Our target today is a secreted protein from Paracoccaceae, and the sequence may be just one of its domains. The binder is an antibody Fv, a heavy-chain and a light-chain variable domain. Everything I describe, structures and outcomes alike, is computed; nobody has measured any of this binding in a lab.

Here is the target: MWKAPIAAALAALLFSPAHAADWISEDGFVVHQTGPASFEVPWRGRSAVRDFWCAAGSYVRYELNLPGTTRVYRTSAVPRRSGQAMRFSLSPANAQPTGLAVIGSPKGLRAAHAVTFCDR

And here is the binder we start from, heavy chain then light chain: VH: QVQLVESGGGLIQPGGSLRLSCAVSGFSISLLIMTWVRQAPGKGLEWVSVIFVFGGTHYADSVVGRFTISRDNSKNTLYLQMNSLRAEDTAVYYCASEEPFTDDDELRLYWGQGTLVTVSS VL: DIQMTQSPSTLSASVGDRVTITCRASQSIFIDLAWYQQKPGKAPKLLIYDANKLKSGVPSRFSGSGSGTEFTLTISSLQPDDFATYYCQQLYNPPHRTFGQGTKVDIK

Predicted complex (target, then binder):
């Protein structure tokens, strides 16, 4: 996991986009770009809020190749309803609370911090 | 303003144990990534241990199995339990923190002033 | 772990000199690199993060550059306050954020 650049690059190669720019995280989450600075992580069953943040942080760091200091914002409402994706943006506009148990603030998470939620 | 104050350093014999504390003020420790960094006299900085917001912990190879990082959110205090101390553990120990939830682009890193641990026979 | 190697280990310089310190990573760390200044008896002070972003309050004579595996810290015109030891740190690997061994800048 902590050698994520190799895994992230390999995951990107497995999802050649004919019509969409989907990415798959090392943990098997799909990340779908929804705008120039926005993306979503579809629900895949048995997913905790931190799993979505792990996928989001990994996407920003390893697919978008952005610095670990890049702030990532949740834009989908808390609580997430069954079956719904979690949506994210690199812009603070329409920021929502993170949904993390110990963190209630609507402030963004830096991508490096979000990746720490991949640690089991 | 976030302030970090280490305490608990002192003189200890090899094989002994010591617990360091880092009192955090001005911010909730539950929202910080907390780190121990040490510096032997006349030597460089060495990363020792980290505790993430969710509680995950990691250690440098030189201390794994002997040191335990922990925190008490109700006391807003970080700890480093050091067991089986060796002469090479002699250093100034700093606590450091990263504030991941800011409204600006500035990287916010905070350092304490350090506490000296001396391990000698 | 990602090894960080600084050079030189020590340098002597005069006030007004241009000083360049290099830091090499054992694998790519993109731009996730910080530079610190440390004076005796004091905690390290963050100068630069993201390889080239100057921390607020740091004099503009300090600059950083590089990406991937090679990084530099430059002091354009050394001042008396700049005699210190400088460290790089990779911020790429979340658990093990290792330091370079340090570069001491001494008065000539």
């Amino acid at each position: 996991m902590w050698k994520a650049p190799i895994a992230a690059a390999l995951a990107a190669l497995l999802f050649s986009p004919a019509h969409a720019a989907d990415w798959i995280s090392e943990d098997g989450f799909v990340v779908h770009q929804t705008g120039p600075a926005s993306f979503e992580v579809p629900w895949r069953g048995r997913s905790a809020v931190r799993d979505f943040w792990c996928a989001a942080g990994s996407y920003v760091r390893y697919e978008l190749n952005l610095p670990g200091t890049t702030r990532v914002y949740r834009t989908s409402a808390v609580p997430r309803r069954s079956g719904q994706a979690m949506r994210f943006s690199l812009s603070p506009a329409n920021a929502q609370p993170t949904g993390l148990a110990v963190i209630g603030s609507p402030k963004g998470l830096r991508a490096a911090h979000a990746v720490t939620f991949c640690d089991r | 303003q976030v302030q970090l104050v280490e305490s608990g350093g002192g003189l200890i014999q090899p094989g002994g144990s010591l617990r360091l504390s880092c009192a955090v003020s001005g911010f909730s420790i539950s929202l910080l990534i907390m780190t121990w960094v040490r510096q032997a006299p006349g030597k460089g900085l060495e990363w020792v241990s980290v505790i993430f917001v969710f509680g995950g912990t990691h250690y440098a190879d030189s201390v794994v199995g002997r040191f335990t990082i922990s925190r008490d959110n109700s006391k807003n205090t970080l700890y480093l339990q050091m067991n089986s101390l060796r002469a090479e553990d002699t250093a100034v120990y700093y606590c450091a923190s990263e504030e991941p939830f800011t409204d600006d682009d500035e990287l916010r890193l905070y350092w304490g002033q350090g506490t000296l641990v001396t391990v000698s026979s | 772990d990602i090894q960080m190697t600084q050079s030189p280990s020590t340098l002597s310089a005069s006030v007004g000199d241009r000083v360049t310190i290099t830091c090499r990573a054992s694998q790519s760390i993109f731009i996730d690199l910080a530079w610190y200044q440390q004076k005796p008896g004091k905690a390290p002070k963050l100068l630069i993060y993201d390889a080239n972003k100057l921390k607020s309050g740091v004099p503009s004579r300090f600059s950083g550059s590089g990406s991937g595996t090679e990084f530099t810290l430059t002091i354009s015109s050394l001042q008396p306050d700049d005699f210190a030891t400088y460290y790089c740190q990779q911020l790429y690997n979340p658990p093990h954020r290792t330091f370079g061994q340090g570069t001491k800048v001494d008065i000539k």

I number residues sequentially along each chain, not by an antibody scheme.

The site is made of loops and short helical stretches. It is rich in arginine, with R61, R71 and R110, but it also has greasy patches around V102, L109 and F117. In the starting model, heavy-chain F101 packs against I103, K107 and L109, and F54 sits on F117. Heavy-chain D105 pairs with R71, and light-chain D32 pairs with R61. Each mutant is compared with the working design, the best one so far.

Now, when it comes to heavy-chain G56I + light-chain N52S + light-chain Y92D, binding to the target is predicted to get much worse. In the working design Y92 lies against R61 and Y62, while G56 and N52 have no steady contact. The mutant has no reliable modelled pose. Aspartate gives up the ring beside Y62, but its charge could suit R61, so the contacts don't really explain so large a loss. The working design stays.

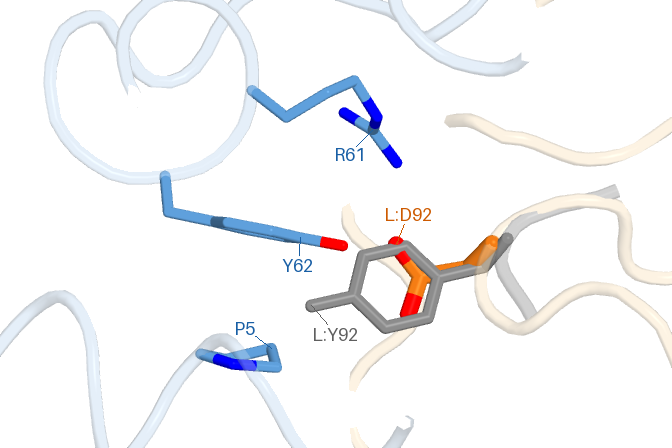
Light-chain Y92D, laid onto the earlier pose near target P5, R61 and Y62, with the old side chain in gray, the new one in orange and the target's residues in blue. Here and below, any dashes link polar atoms that lie close in one sampled model; the description keeps to bonds found in a majority of the models.

The binder is changed by heavy-chain T102Y + heavy-chain D104L + light-chain D50Q. What follows for binding is, by prediction, severe impairment. Before, T102 and D104 each hydrogen-bond to R71 through their backbones, and D50 hydrogen-bonds to T69. Afterwards the model can't place the binder with confidence. Losing two acids at an arginine-rich site may well hurt, but the three replacements can't be separated. None is kept.

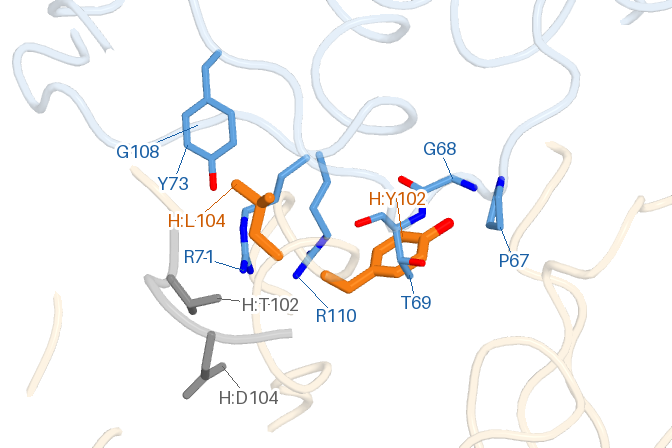
Heavy-chain T102Y and D104L, laid onto the earlier pose, with target residues including G68, R71 and R110.

If I had to sum up heavy-chain F54Y + heavy-chain H58W in a word, it'd be worse, and by a wide margin in the predictions. F54 packs on the target's F117, and H58 hydrogen-bonds to D119. With both replaced, neither contact can be modelled reliably. Tryptophan is much bulkier than histidine and may not fit there, though F54Y could share the blame. We go on from the same working design.

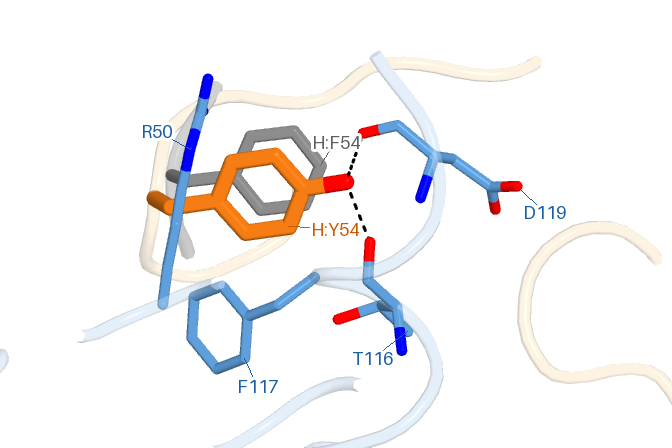
Heavy-chain F54Y near target R50, T116, F117 and D119.

Now, when it comes to heavy-chain F52Y + heavy-chain F54N, predicted binding to the target gets much worse. F52 packs on T116 and F54 on F117, both through aromatic rings. In the mutant, no dependable arrangement emerges. Asparagine is small and polar, so it is probably a poor partner for F117, but F52Y changes at the same time. Both phenylalanines stay.

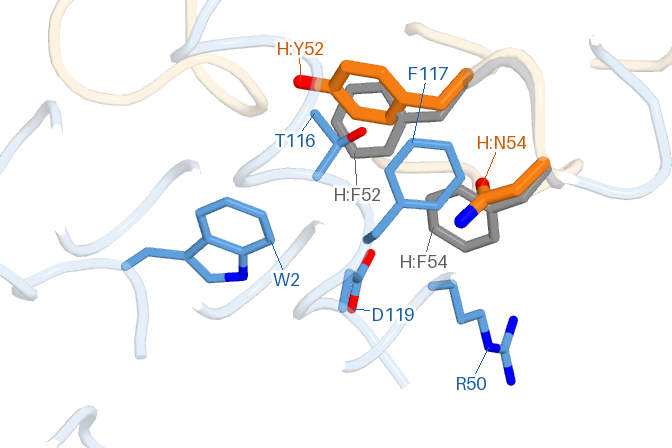
Heavy-chain F54N and F52Y, laid onto the earlier pose near target residues including R50, T116 and F117.

The binder is changed by heavy-chain S28T + light-chain F30H. What follows for binding is a large predicted enhancement. F30 packs on N65; H30 still does, and it adds a hydrogen bond to N65 and packing on P67. Position 28 touches nothing steadily before or after. The whole pose shifts too: heavy-chain F101 now reaches F117, while I33 loses H113 and light-chain D50 loses its hydrogen bond to T69. Histidine's polar ring may suit N65, but the two replacements aren't tested apart. Both go into the working design.

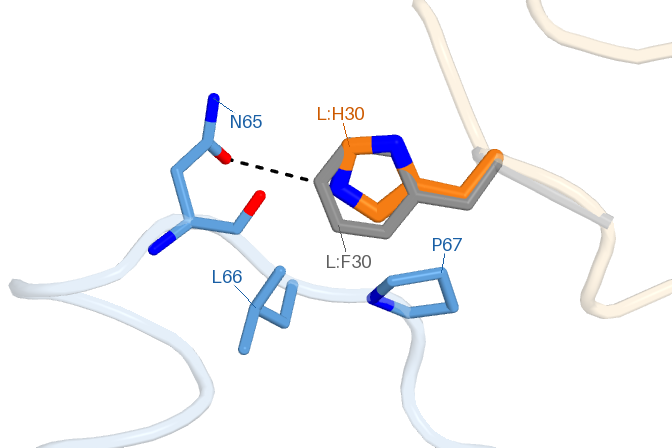
Light-chain F30H near target N65, L66 and P67, with the old binder laid onto the new pose.

If I had to sum up heavy-chain G56I + light-chain Y92D + light-chain N93D in a word, it'd be worse, again by a lot as modelled. Yet the contacts look respectable. I56 packs on D119, where G56 had only a marginal touch. D92 keeps a backbone hydrogen bond to R61 and adds a salt bridge. Position 93 has no steady contact either way, and heavy-chain F52 lets go of D119. That doesn't account for the size of the drop. The mutant is set aside.

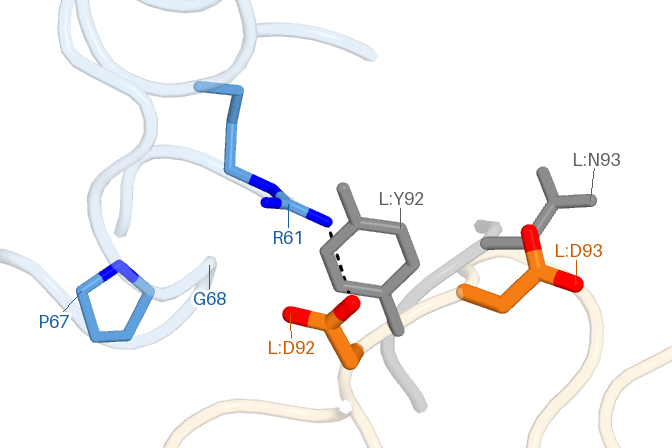
Light-chain Y92D and N93D near target R61, P67 and G68.

Now, when it comes to heavy-chain G56I + light-chain Y92D + light-chain P95S, binding to the target is predicted to get better. I56 and D92 make the same contacts as in the previous mutant, and position 95 touches nothing steadily. Heavy-chain H58 loses its hydrogen bond to D119. Opposite charges at D92 and R61 plausibly help. But the two mutants differ only in having N93D or P95S, so either N93D hurts, P95S helps, or both, and the contacts don't say which. All three replacements are carried forward.

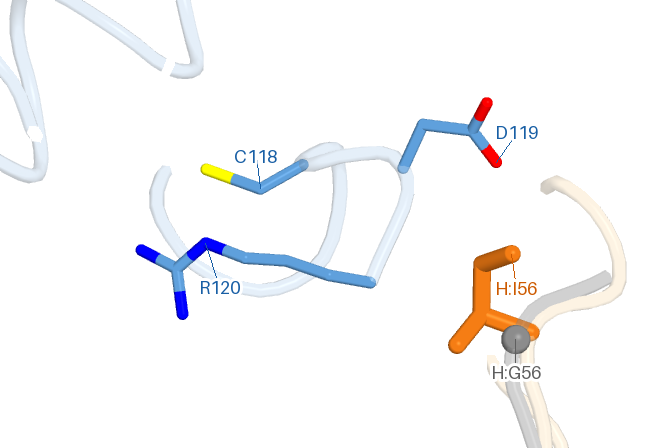
Heavy-chain G56I near target C118, D119 and R120.

The binder is changed by heavy-chain F101A + light-chain H30V. What follows for binding is severe impairment, on the computed evidence. F101 packs against L100, V102, P106, L109 and F117, and H30 hydrogen-bonds to N65 while packing on its neighbors. With the mutant, the modelled interface is no longer trustworthy. Alanine is far too small to fill the space of a phenylalanine ring, which likely matters, though H30V may contribute. Neither is kept.

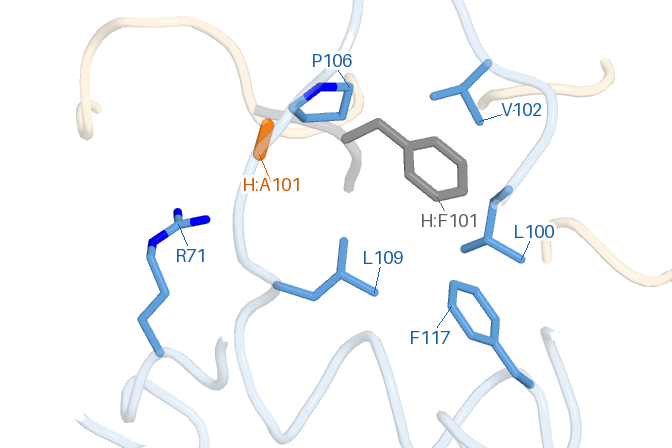
Heavy-chain F101A, laid onto the earlier pose near target residues including L100, V102, L109 and F117.

If I had to sum up heavy-chain P100M + heavy-chain T102E in a word, it'd be neutral, as far as the predictions can tell. P100 packs on H113; M100 does too, and adds F117. Position 102 keeps its hydrogen bond to R71. That bond comes from the backbone, which may be why this change of side chain is tolerated. With no clear gain, the working design stays as it is.

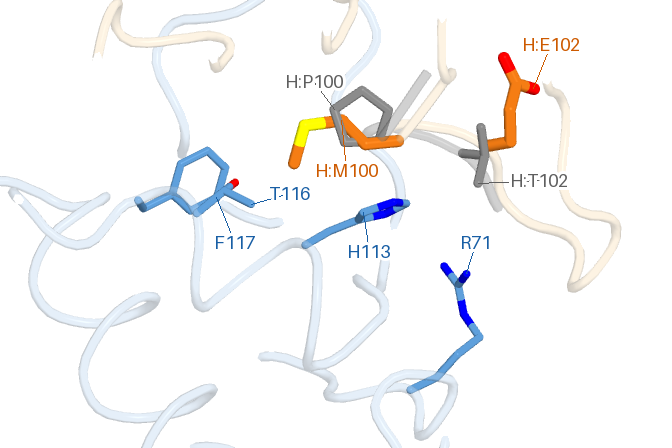
Heavy-chain P100M and T102E near target R71, H113, T116 and F117.

Now, when it comes to heavy-chain F101L + heavy-chain D104S + light-chain D32E, binding to the target gets much worse in the model. L101 holds on to L109 alone among F101's partners. S104 keeps the backbone bond to R71. E32 loses the salt bridge with R61, and nearby H30 loses N65. Leucine has no aromatic ring, so it probably covers less of the greasy patch, but D32E may be just as costly. All three are dropped.

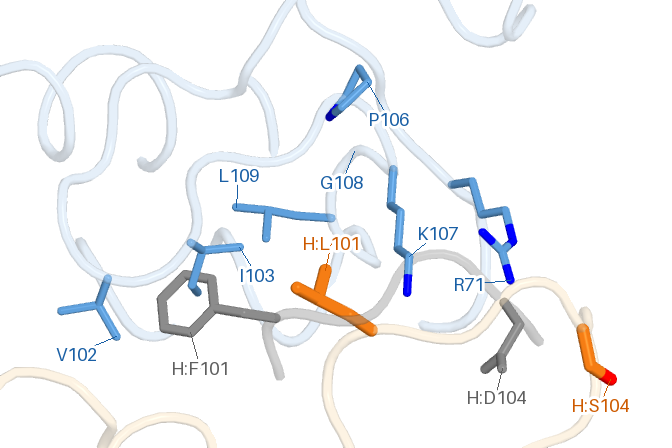
Heavy-chain F101L and D104S near target residues including R71, V102, P106 and L109.

The binder is changed by heavy-chain I56D + heavy-chain D105R + light-chain D92N. What follows for binding is a large predicted impairment. I56 packs on D119, and D56 only grazes that area. R105 keeps a backbone hydrogen bond to R110. N92 loses both the salt bridge and the hydrogen bond to R61. Each replacement shifts charge unfavorably: an acid near D119, a base near the arginines, a neutral group facing R61. Which one costs most is unknown, and none is adopted.

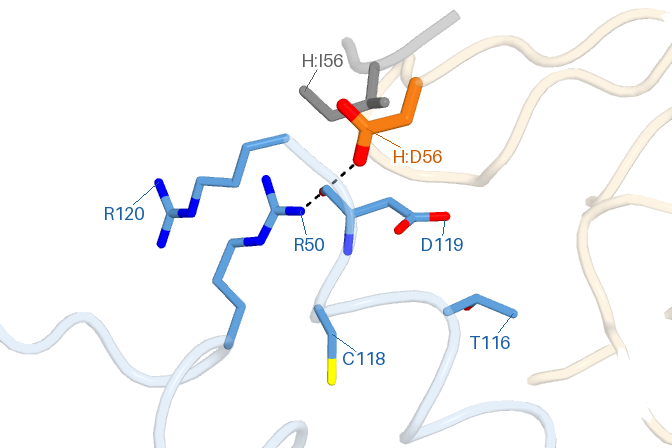
Heavy-chain I56D near target residues including T116, D119 and R120.

If I had to sum up heavy-chain I56R + light-chain H30I + light-chain D92Y in a word, it'd be neutral, by prediction. R56 packs on D119 and R120 and hydrogen-bonds to the backbone of D119. I30 loses the hydrogen bonds to N65 but keeps the packing on N65, L66 and P67. Y92 trades the salt bridge for packing on R61. Light-chain D50 loses its salt bridge with R110 but regains T69. Gains and losses may simply cancel. The working design doesn't change.

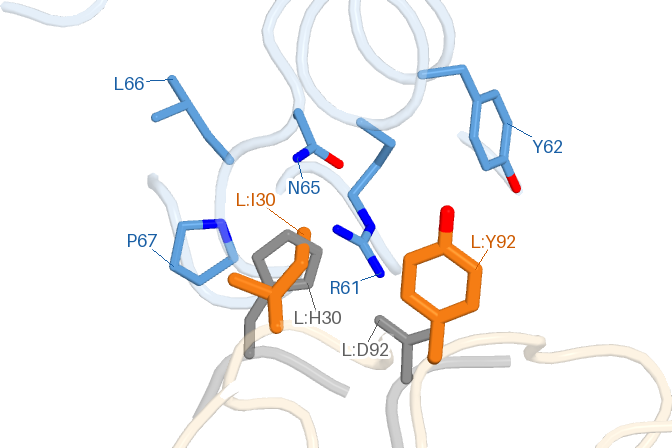
Light-chain H30I and D92Y near target residues including R61, N65 and P67.

Now, when it comes to heavy-chain F101M + light-chain D50Q, the forecast is that binding to the target gets much worse. F101 fills the greasy patch from L100 to F117, while D50 packs on T69 and pairs with R110. The mutant gives no pose worth trusting. Glutamine has no charge, so it can't replace the salt bridge, and methionine has no ring; the two effects can't be split. Both originals remain.

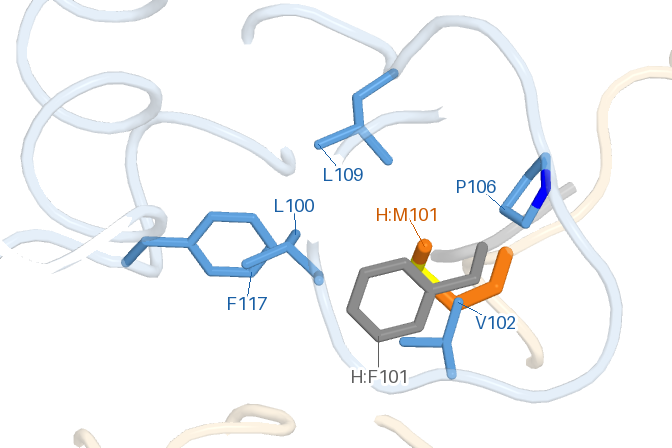
Heavy-chain F101M, laid onto the earlier pose near target L100, V102, P106, L109 and F117.

The binder is changed by light-chain N52S + light-chain R97K. What follows for binding is predicted enhancement, plain but not dramatic. Neither position has a steady target contact, before or after, so the contacts offer no explanation, and neither replacement can claim the credit. Both join the working design.

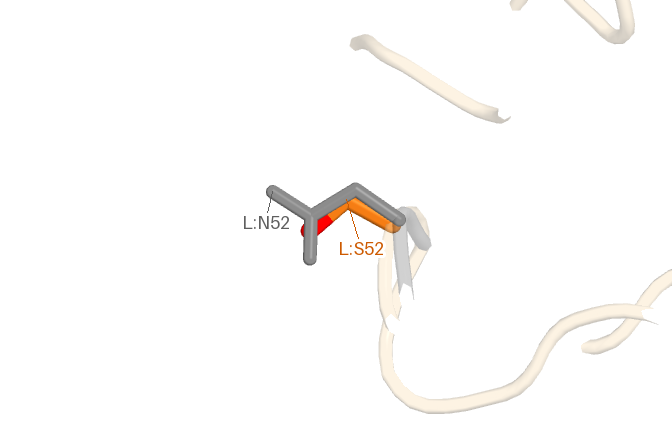
Light-chain N52S, with no target residue close enough to be drawn.

If I had to sum up heavy-chain I33S + heavy-chain F54L + light-chain Y49M in a word, it'd be worse, and the modelled drop is large. F54 packs on R50 and F117, while I33 and Y49 make only marginal contact, with H113 and T116 and with R110. No convincing pose survives. Leucine lacks the ring that phenylalanine sets against F117, a likely cost, but three changes arrive together. We keep what we had.

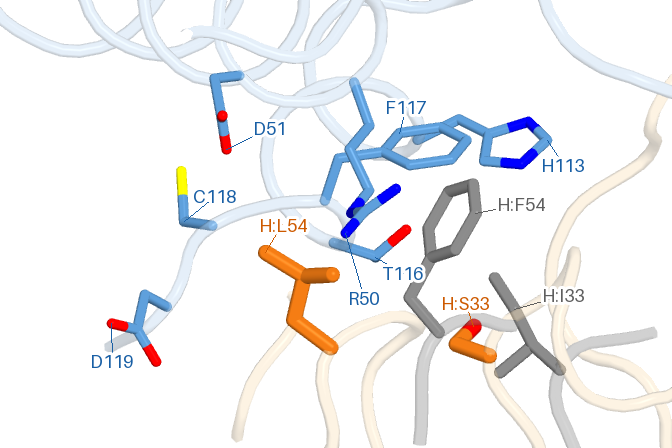
Heavy-chain F54L and I33S near target residues including R50, H113, T116 and F117.

Now, when it comes to light-chain D50N + light-chain D92E, predicted binding to the target gets much worse. D50 pairs with R110 and D92 with R61; in the mutant, neither pairing can be modelled with confidence. Asparagine removes the charge facing R110, which probably hurts. Glutamate keeps its charge but is longer, and its share of the loss is unclear. Neither is taken up.

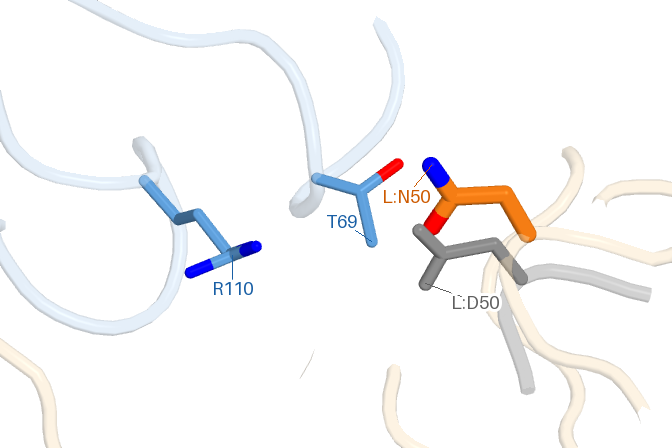
Light-chain D50N near target T69 and R110.

So the best design overall is the one that took up light-chain N52S + R97K, on top of heavy-chain S28T and G56I and light-chain F30H, Y92D and P95S. It is predicted to bind far better than the start, with a confident modelled interface.

The final binder, heavy chain then light chain: VH: QVQLVESGGGLIQPGGSLRLSCAVSGFTISLLIMTWVRQAPGKGLEWVSVIFVFGITHYADSVVGRFTISRDNSKNTLYLQMNSLRAEDTAVYYCASEEPFTDDDELRLYWGQGTLVTVSS VL: DIQMTQSPSTLSASVGDRVTITCRASQSIHIDLAWYQQKPGKAPKLLIYDASKLKSGVPSRFSGSGSGTEFTLTISSLQPDDFATYYCQQLDNPSHKTFGQGTKVDIK

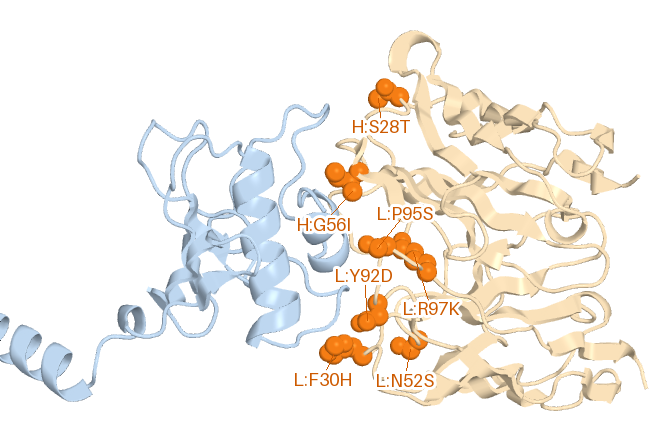
The whole final complex, with the target in pale blue, the binder in pale orange and the side chains that differ from the start as orange spheres.

What does this target want from a binder? The predictions favor an aromatic ring at heavy-chain F101, over L100, V102, L109 and F117. Alanine, leucine and methionine all fall in losing mutants, though always with company. Heavy-chain F54, on R50 and F117, looks similar: tyrosine, asparagine and leucine each lose, also in company.

They also favor acids facing the arginines: light-chain D32 toward R61, light-chain D50 toward R110, heavy-chain D105 toward R71. Neutral replacements at D50 always sit in losing mutants. Light-chain 92 is more forgiving, since aspartate and tyrosine both work in the improved pose.

Some positions tolerate variety. Light-chain 30 accepts histidine or isoleucine against N65 and P67, and heavy-chain 56 accepts isoleucine or arginine beside D119. Heavy-chain P100M + T102E is neutral as well.

What to avoid, then, is shrinking F101, stripping the acids that face arginines, and, more tentatively, placing an acid near D119 or a base near R71 and R110. And keep some humility about positions that touch nothing: light-chain 52, 93, 95 and 97 appear in mutants whose outcomes the contacts can't explain.